User: A glutamine on one strand of my target meets both CDR1 and CDR2 of a nanobody. The target is a helix-turn-helix type 11 domain-containing protein from Pseudomonadota.

Target: MWQLEQVTKQQIAFLRKLYLAHLIDDGQHNLLSLQKHTCMPRRTVQDALAACSDIGIEISFIQDGVRNNSGYYHIQTWGPINSAWVGTHLQQIEQLLQIPTPQLTP

Starting nanobody: EVQLVESGGRLVRTGGSLRLSCAASGRTSSIAAMGWFRQAPGKEREVVAAIFVTTGETWHADFVKGRFTISRDNAKNTVYLQMNSLKPEDTAVYYCAAQTFVGHGGGYQYWGQGTQVTVSS

A model of the two together, with the target as the first chain:
């Protein structure tokens, strides 16, 4: 089990890639919607997506419009990564990455 | 470095069929997805269909769904577009494209020269 309260920069970078891949797998996202959802800077999201192949996650983009960025990301394979584990640890990952959680109560 | 060469474009009658081919060469192991695009005179280039290399999963634009089918022959590094029930509106130059990375926000990095499809009434 990961020690989520005491993580290194390398572990954060790894979790970032897992989290972005999870979002892409769970719904239709482009670069802008990932930025909005995670509150990460554009370059942080770009670098993490580009680096997913380093850990075996292959990502493609489904272009569904005229503009090059019209469409959404698609997970081609998770490679060696257990996607179910990411899903079951999602709350802990979000806390470590400081992802804003929606508040439904005033 | 990926090179893409389309073939198979020609004149066909409305209601006819045609199969386009796209042969990939060079660093083909880096290809994550391949797609077909088309551009009619005076119009912007639009996506027709895509295929994911690892899973073989496909995507088709709504305007061609049920009529066009993308497929891939892994052994030959070749992607096909089977075009059925052709209409004059399908007249365009058809381009093959390859996607090798996605960190820049999407899109395709390598393009063929195009093959002309003309559908006559």
């Amino acid at each position: 089990m990961w020690q989520l309260e005491q993580v290194t920069k390398q572990q954060i970078a790894f979790l970032r890639k897992l989290y972005l891949a999870h979002l892409i797998d769970d719904g239709q996202h482009n670069l802008l919607s990932l930025q909005k959802h995670t509150c990460m800077p554009r370059r942080t999201v770009q670098d993490a997506l580009a680096a997913c192949s380093d850990i075996g996650i292959e990502i493609s983009f489904i272009q569904d419009g005229v503009r090059n960025n019209s469409g959404y990301y698609h997970i081609q394979t998770w490679g060696p990564i257990n996607s179910a584990w990411v899903g079951t640890h999602l709350q802990q990952i979000e806390q470590l990455l400081q992802i804003p959680t929606p508040q439904l109560t005033p | 470095e990926v090179q893409l060469v389309e073939s198979g474009g020609r004149l066909v009658r409305t209601g006819g069929s045609l199969r386009l081919s796209c042969a990939a060469s060079g660093r083909t192991s880096s290809i994550a997805a391949m797609g077909w695009f088309r551009q009619a005179p005076g119009k912007e280039r639009e996506v027709v269909a895509a295929i994911f290399v690892t899973t073989g999963e496909t995507w088709h634009a709504d305007f061609v769904k049920g009529r066009f089918t993308i497929s891939r022959d892994n052994a030959k590094n070749t992607v096909y577009l089977q075009m059925n029930s052709l209409k004059p509106e399908d007249t365009a130059v058809y381009y093959c494209a390859a996607q090798t990375f996605v960190g820049h926000g999407g899109g395709y990095q390598y393009w063929g020269q195009g093959t002309q499809v003309t559908v006559s009434s």

Expert: That is target Gln76, numbering each chain sequentially rather than by an antibody scheme. None of these nanobodies has been made or assayed, so all structures and outcomes are predictions. Each design mutates the baseline, the best nanobody so far.

User: Gly103 in CDR3 grazes target Gln46, Leu49 and Ala50. What does aspartate in its place do to complex formation?

Expert: Complex formation is predicted to be disfavoured. No reliable pose emerges, perhaps because a charge sits poorly beside that partly nonpolar helix.

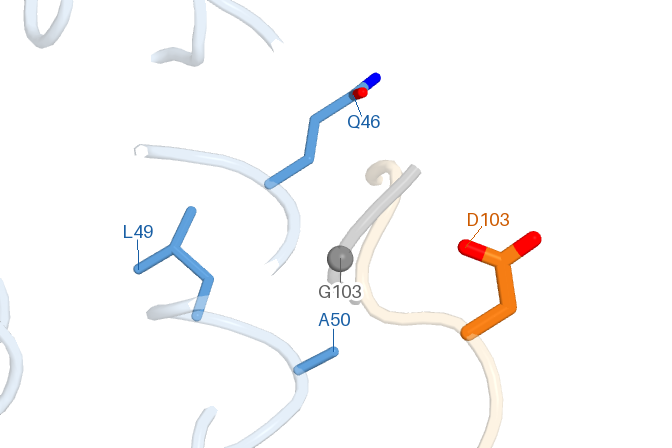
Aspartate (orange) in place of Gly103 (gray), overlaid on the baseline pose, with target Gln46, Leu49 and Ala50 (blue). Here and below, any dashes link polar atoms that lie close in one sampled model; the discussion ignores those that don't recur across predictions.

User: Val102 rests against target Ile59, Ser60 and Tyr73, its backbone hydrogen-bonding to that tyrosine. How is binding affected by lysine in its place?

Expert: Negatively, in the prediction. The pose is uncertain, but a long, charged side chain probably suits this largely hydrophobic patch less than compact valine.

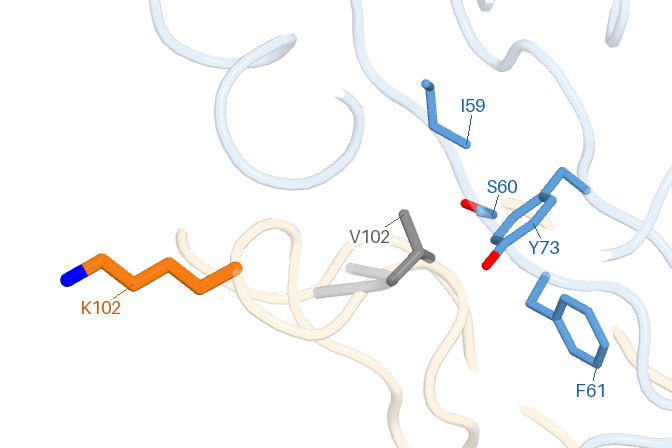
Lysine in place of Val102, overlaid on the baseline pose, with target Ile59, Ser60, Phe61 and Tyr73.

User: Glu57 hydrogen-bonds to target His74, and Gly106 brushes target Phe61 and Asn68. Does binding rise with aspartate in place of Glu57 and alanine in place of Gly106?

Expert: No, predicted binding falls. There is no dependable structure, and the mutations' effects cannot be separated.

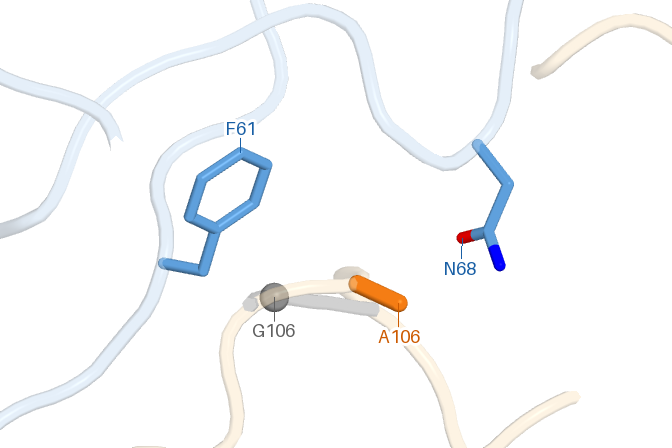
Alanine in place of Gly106, with target Phe61 and Asn68.

User: Does serine in place of Glu57, the partner of target His74, strengthen the nanobody's hold?

Expert: No, binding is expected to weaken. The placement is unclear, though serine, like aspartate, may be too short to reach the histidine.

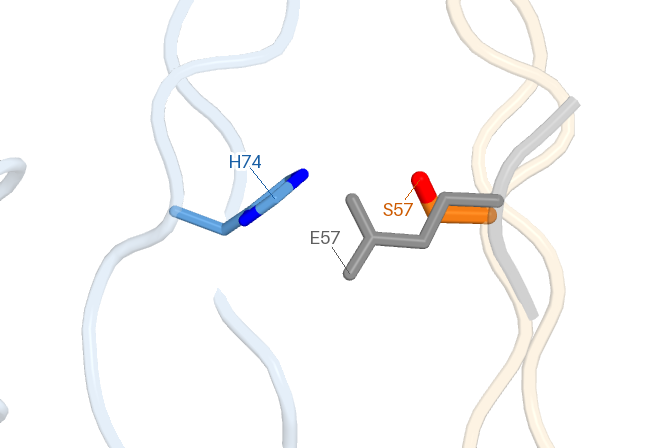
Serine in place of Glu57, with target His74.

User: Gln99 lies against target Ser60 and Phe61 and hydrogen-bonds to the latter's backbone. Is tyrosine in its place stronger, weaker or no different?

Expert: A weaker binder is predicted, with no settled pose. A bulky ring probably cannot reproduce the amide's bond to the strand.

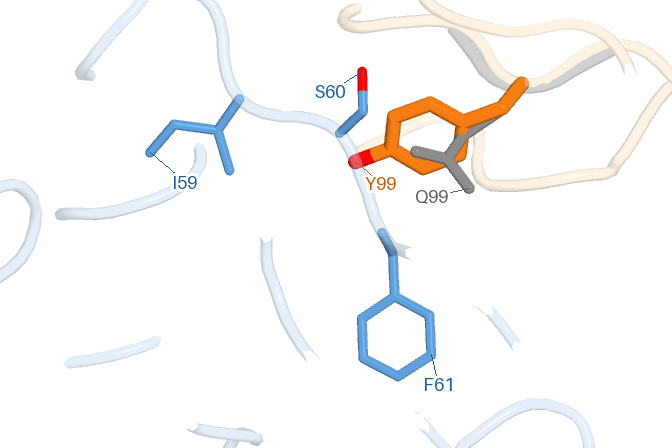
Tyrosine in place of Gln99, overlaid on the baseline pose, with target Ile59, Ser60 and Phe61.

User: His104 skims target Arg42 and Gln46, while Gly107 skims target Phe61, Gln63 and Asn68. Predict complex formation with leucine in place of His104 and threonine in place of Gly107.

Expert: It is predicted to be less favourable. No trustworthy pose shows why; threonine might restrict the loop, but either mutation could be responsible.

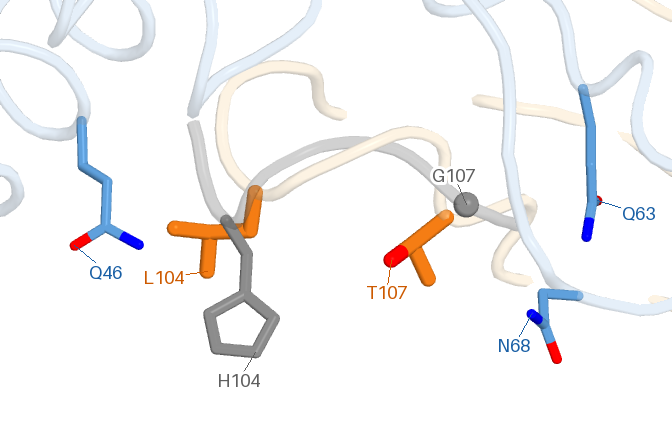
Leucine in place of His104 and threonine in place of Gly107, with target Gln46, Gln63 and Asn68.

User: How does binding respond to valine in place of Gly103, which lightly touches target Gln46, Leu49 and Ala50?

Expert: It is predicted to suffer, so the starting nanobody remains the baseline. The geometry is unresolved; in this sequence, the loop may not readily accommodate a branched residue.

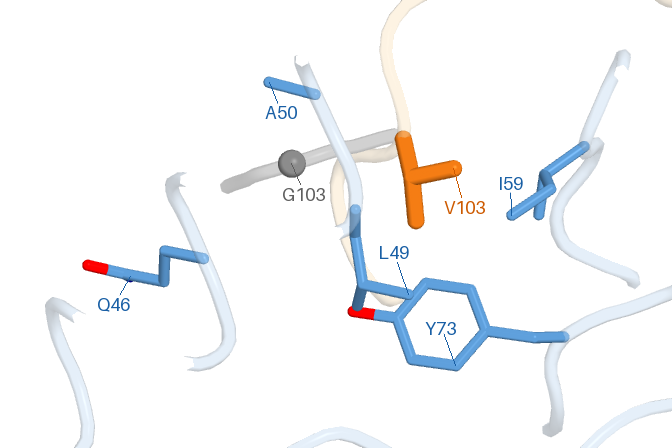
Valine in place of Gly103, overlaid on the baseline pose, with target Gln46, Leu49 and Ala50.

User: Thr55 in CDR2 leans on target Gln76. Does binding rise with serine in its place?

Expert: Yes, computed binding rises, and this becomes the baseline. Ser55 keeps the contact, and its backbone and that of Thr54 gain hydrogen bonds to target Gln76. Nanobody Gly107 gains a backbone-to-backbone bond with target Asn68, while framework Val47 loses contact with target Gln63. Dropping a methyl group may let CDR2 settle around target Gln76.

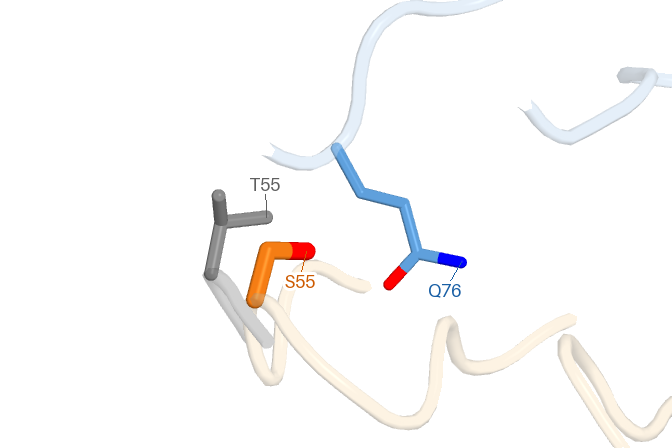
Serine in place of Thr55, with target Gln76.

User: Ser55 now bonds to target Gln76, and Gly103 grazes target Gln46 and Leu49. Do leucine in place of Ser55 and threonine in place of Gly103 tighten the hold?

Expert: No, modelled binding weakens. Thr103 touches target Ala50 and bonds through its backbone to target Gln46, and Thr54 gains a hydrogen bond to target Gln76. However, Leu55 scarcely reaches that glutamine, a loss that may outweigh the gains.

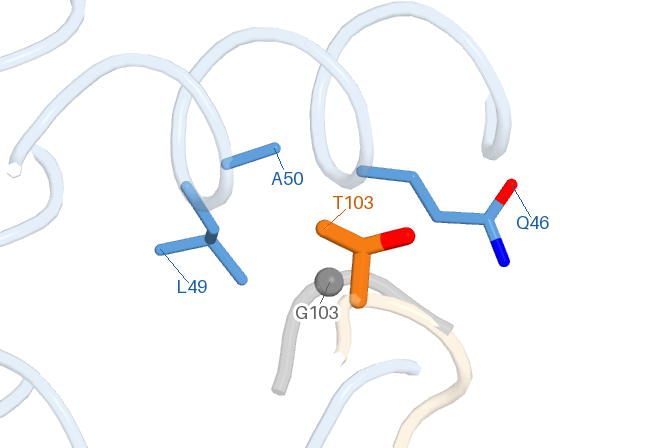
Threonine in place of Gly103, with target Gln46, Leu49 and Ala50.

User: The backbone of Ala32 in CDR1 bonds to target Gln76, and Gly103 still grazes the target helix. Classify glycine in place of Ala32 plus valine in place of Gly103: stronger, weaker or unchanged?

Expert: Stronger, by prediction, and both mutations join the baseline. Gly32 keeps the bond, Val103 makes no persistent contact, and Thr54 now touches target Thr77. These contacts explain little. Since the same valine fares worse in the starting nanobody, its effect may depend on Gly32 or Ser55, or Gly32 may supply the gain.

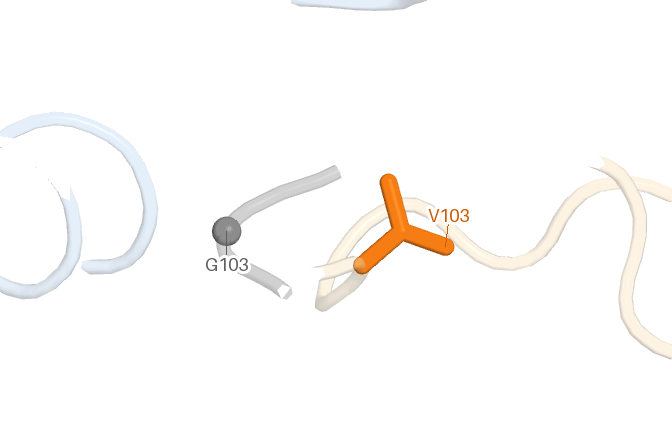
Valine in place of Gly103, with the old nanobody overlaid on the new pose and no target residue near enough to draw.

User: Phe101 has no stable target contact, and Tyr108 brushes target Phe61, Gln63 and Asn68. What happens to complex formation with tyrosine in place of Phe101 and asparagine in place of Tyr108?

Expert: It is predicted to be strongly disfavoured, with no credible pose. Such faint contacts don't explain this, though CDR3's own shape may be disturbed.

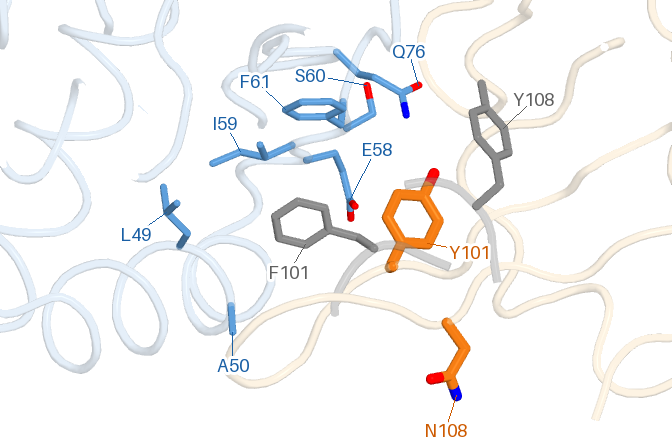
Tyrosine in place of Phe101 and asparagine in place of Tyr108, overlaid on the baseline pose, with target Ile59, Ser60 and Phe61.

User: Phe52 in CDR2 nestles against target Ser60, Ile62, His74 and Gln76. How does valine in its place affect binding?

Expert: Very negatively, the prediction says. No clear pose results; valine is probably too small to span the strands as the ring does.

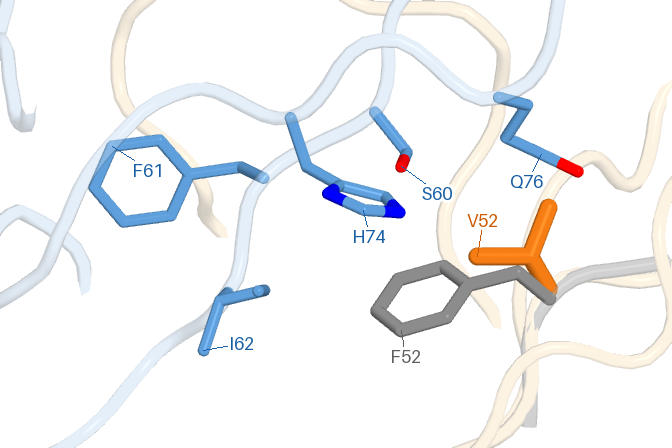
Valine in place of Phe52, overlaid on the baseline pose, with target Ser60, Ile62, His74 and Gln76.

User: Phe101 lacks a steady partner, while Gly107 pairs backbones with target Asn68. Does binding increase with methionine in place of Phe101 and glutamine in place of Gly107?

Expert: No, it is predicted to fall sharply. The arrangement is uncertain. The backbone pairing may need glycine's flexibility, but neither mutation is isolated.

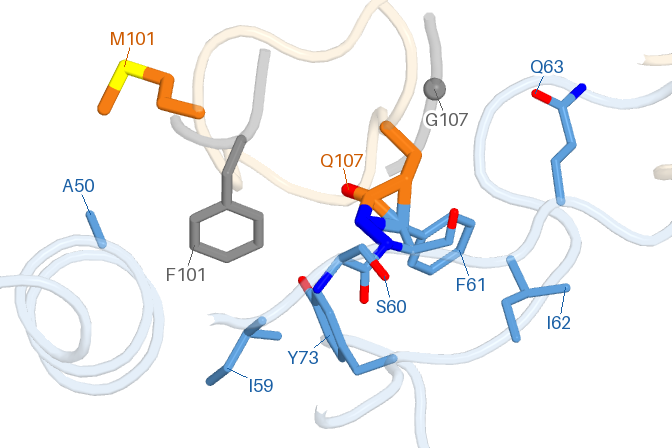
Methionine in place of Phe101 and glutamine in place of Gly107, with target Ile59, Phe61 and Gln63.

User: Gln99 still touches target Phe61 and bonds to its backbone. Does histidine in its place strengthen the grip?

Expert: No, expected binding is far weaker, without a convincing pose. Histidine can hydrogen-bond but, like tyrosine, probably lacks the geometry this strand requires.

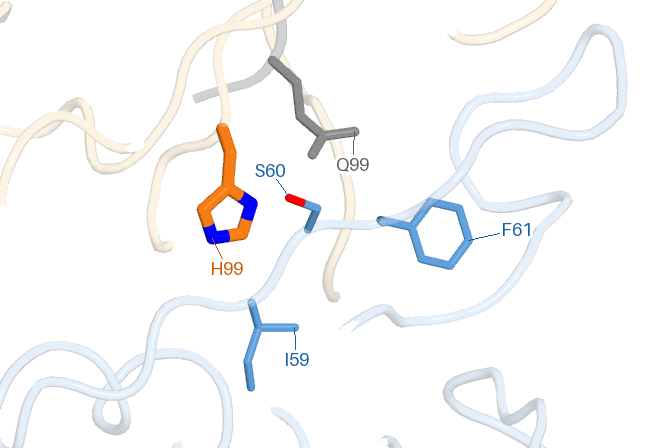
Histidine in place of Gln99, with target Ile59, Ser60 and Phe61.

User: Gly32 and Ser55 both bond to target Gln76 through their backbones. With phenylalanine in place of Gly32 and threonine in place of Ser55, is the binder stronger, weaker or the same?

Expert: Much weaker, as modelled, and it cannot be reliably placed. Threonine reverses an earlier gain, and phenylalanine may add crowding.

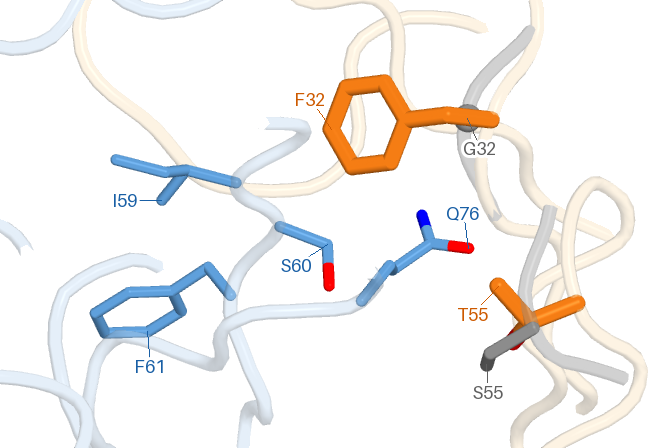
Phenylalanine in place of Gly32 and threonine in place of Ser55, overlaid on the baseline pose, with target Ser60, Phe61 and Gln76.

User: Predict complex formation with glutamate in place of Phe101, which has no lasting target contact.

Expert: It is predicted to be favoured, and the mutation is kept. Glu101 has no steady partner either, but Val103 gains a backbone hydrogen bond to target Gln46, while Thr54 leaves target Thr77. The benefit may be indirect, through a shift in CDR3.

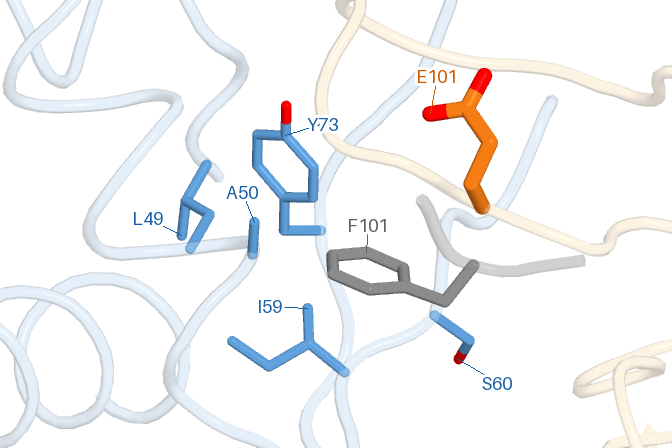
Glutamate in place of Phe101, with target Leu49, Ala50, Ile59, Ser60 and Tyr73.

User: Which design is best overall?

Expert: That last one, carrying Gly32, Ser55, Glu101 and Val103. It has a confidently modelled interface and is predicted to bind far better than the start.

Final nanobody: EVQLVESGGRLVRTGGSLRLSCAASGRTSSIGAMGWFRQAPGKEREVVAAIFVTSGETWHADFVKGRFTISRDNAKNTVYLQMNSLKPEDTAVYYCAAQTEVVHGGGYQYWGQGTQVTVSS

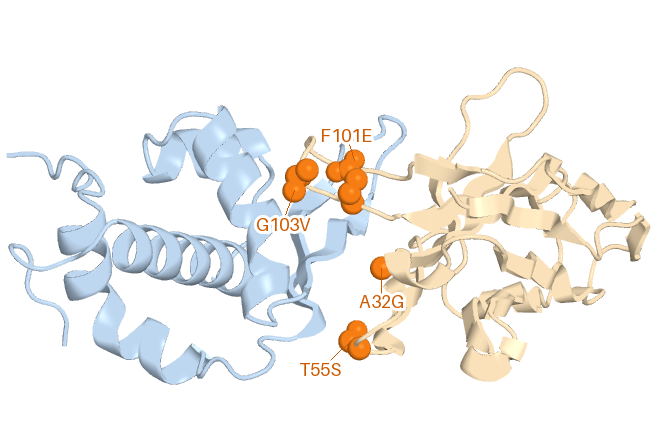
The final complex, with the target pale blue, the nanobody pale orange and side chains that differ from the start as orange spheres.

User: What does this target want from a binder?

Expert: The predictions favour small nanobody residues around target Gln76, with Gly32, Thr54 and Ser55 offering backbone hydrogen bonds. Aromatic Phe52 and Trp59 cover target Ile62, while long, polar Glu57 and Gln99 reach target His74 and the Phe61 backbone respectively. Framework Phe37, Glu44 and Val47 add packing, though they and Trp59 are never varied.

In CDR3, the predictions favour compact, hydrophobic Val102 against target Ile59 and Tyr73, Gly107 beside target Asn68, and glutamate over phenylalanine at 101. Val103 ends up against target Leu49 and Ala50, but is unfavourable as a lone mutation of the start. They argue against shrinking the nanobody's Phe52 or Glu57, and against rings at 99, lysine at 102, aspartate at 103 and, less certainly, bulk at 32, 55 or 107.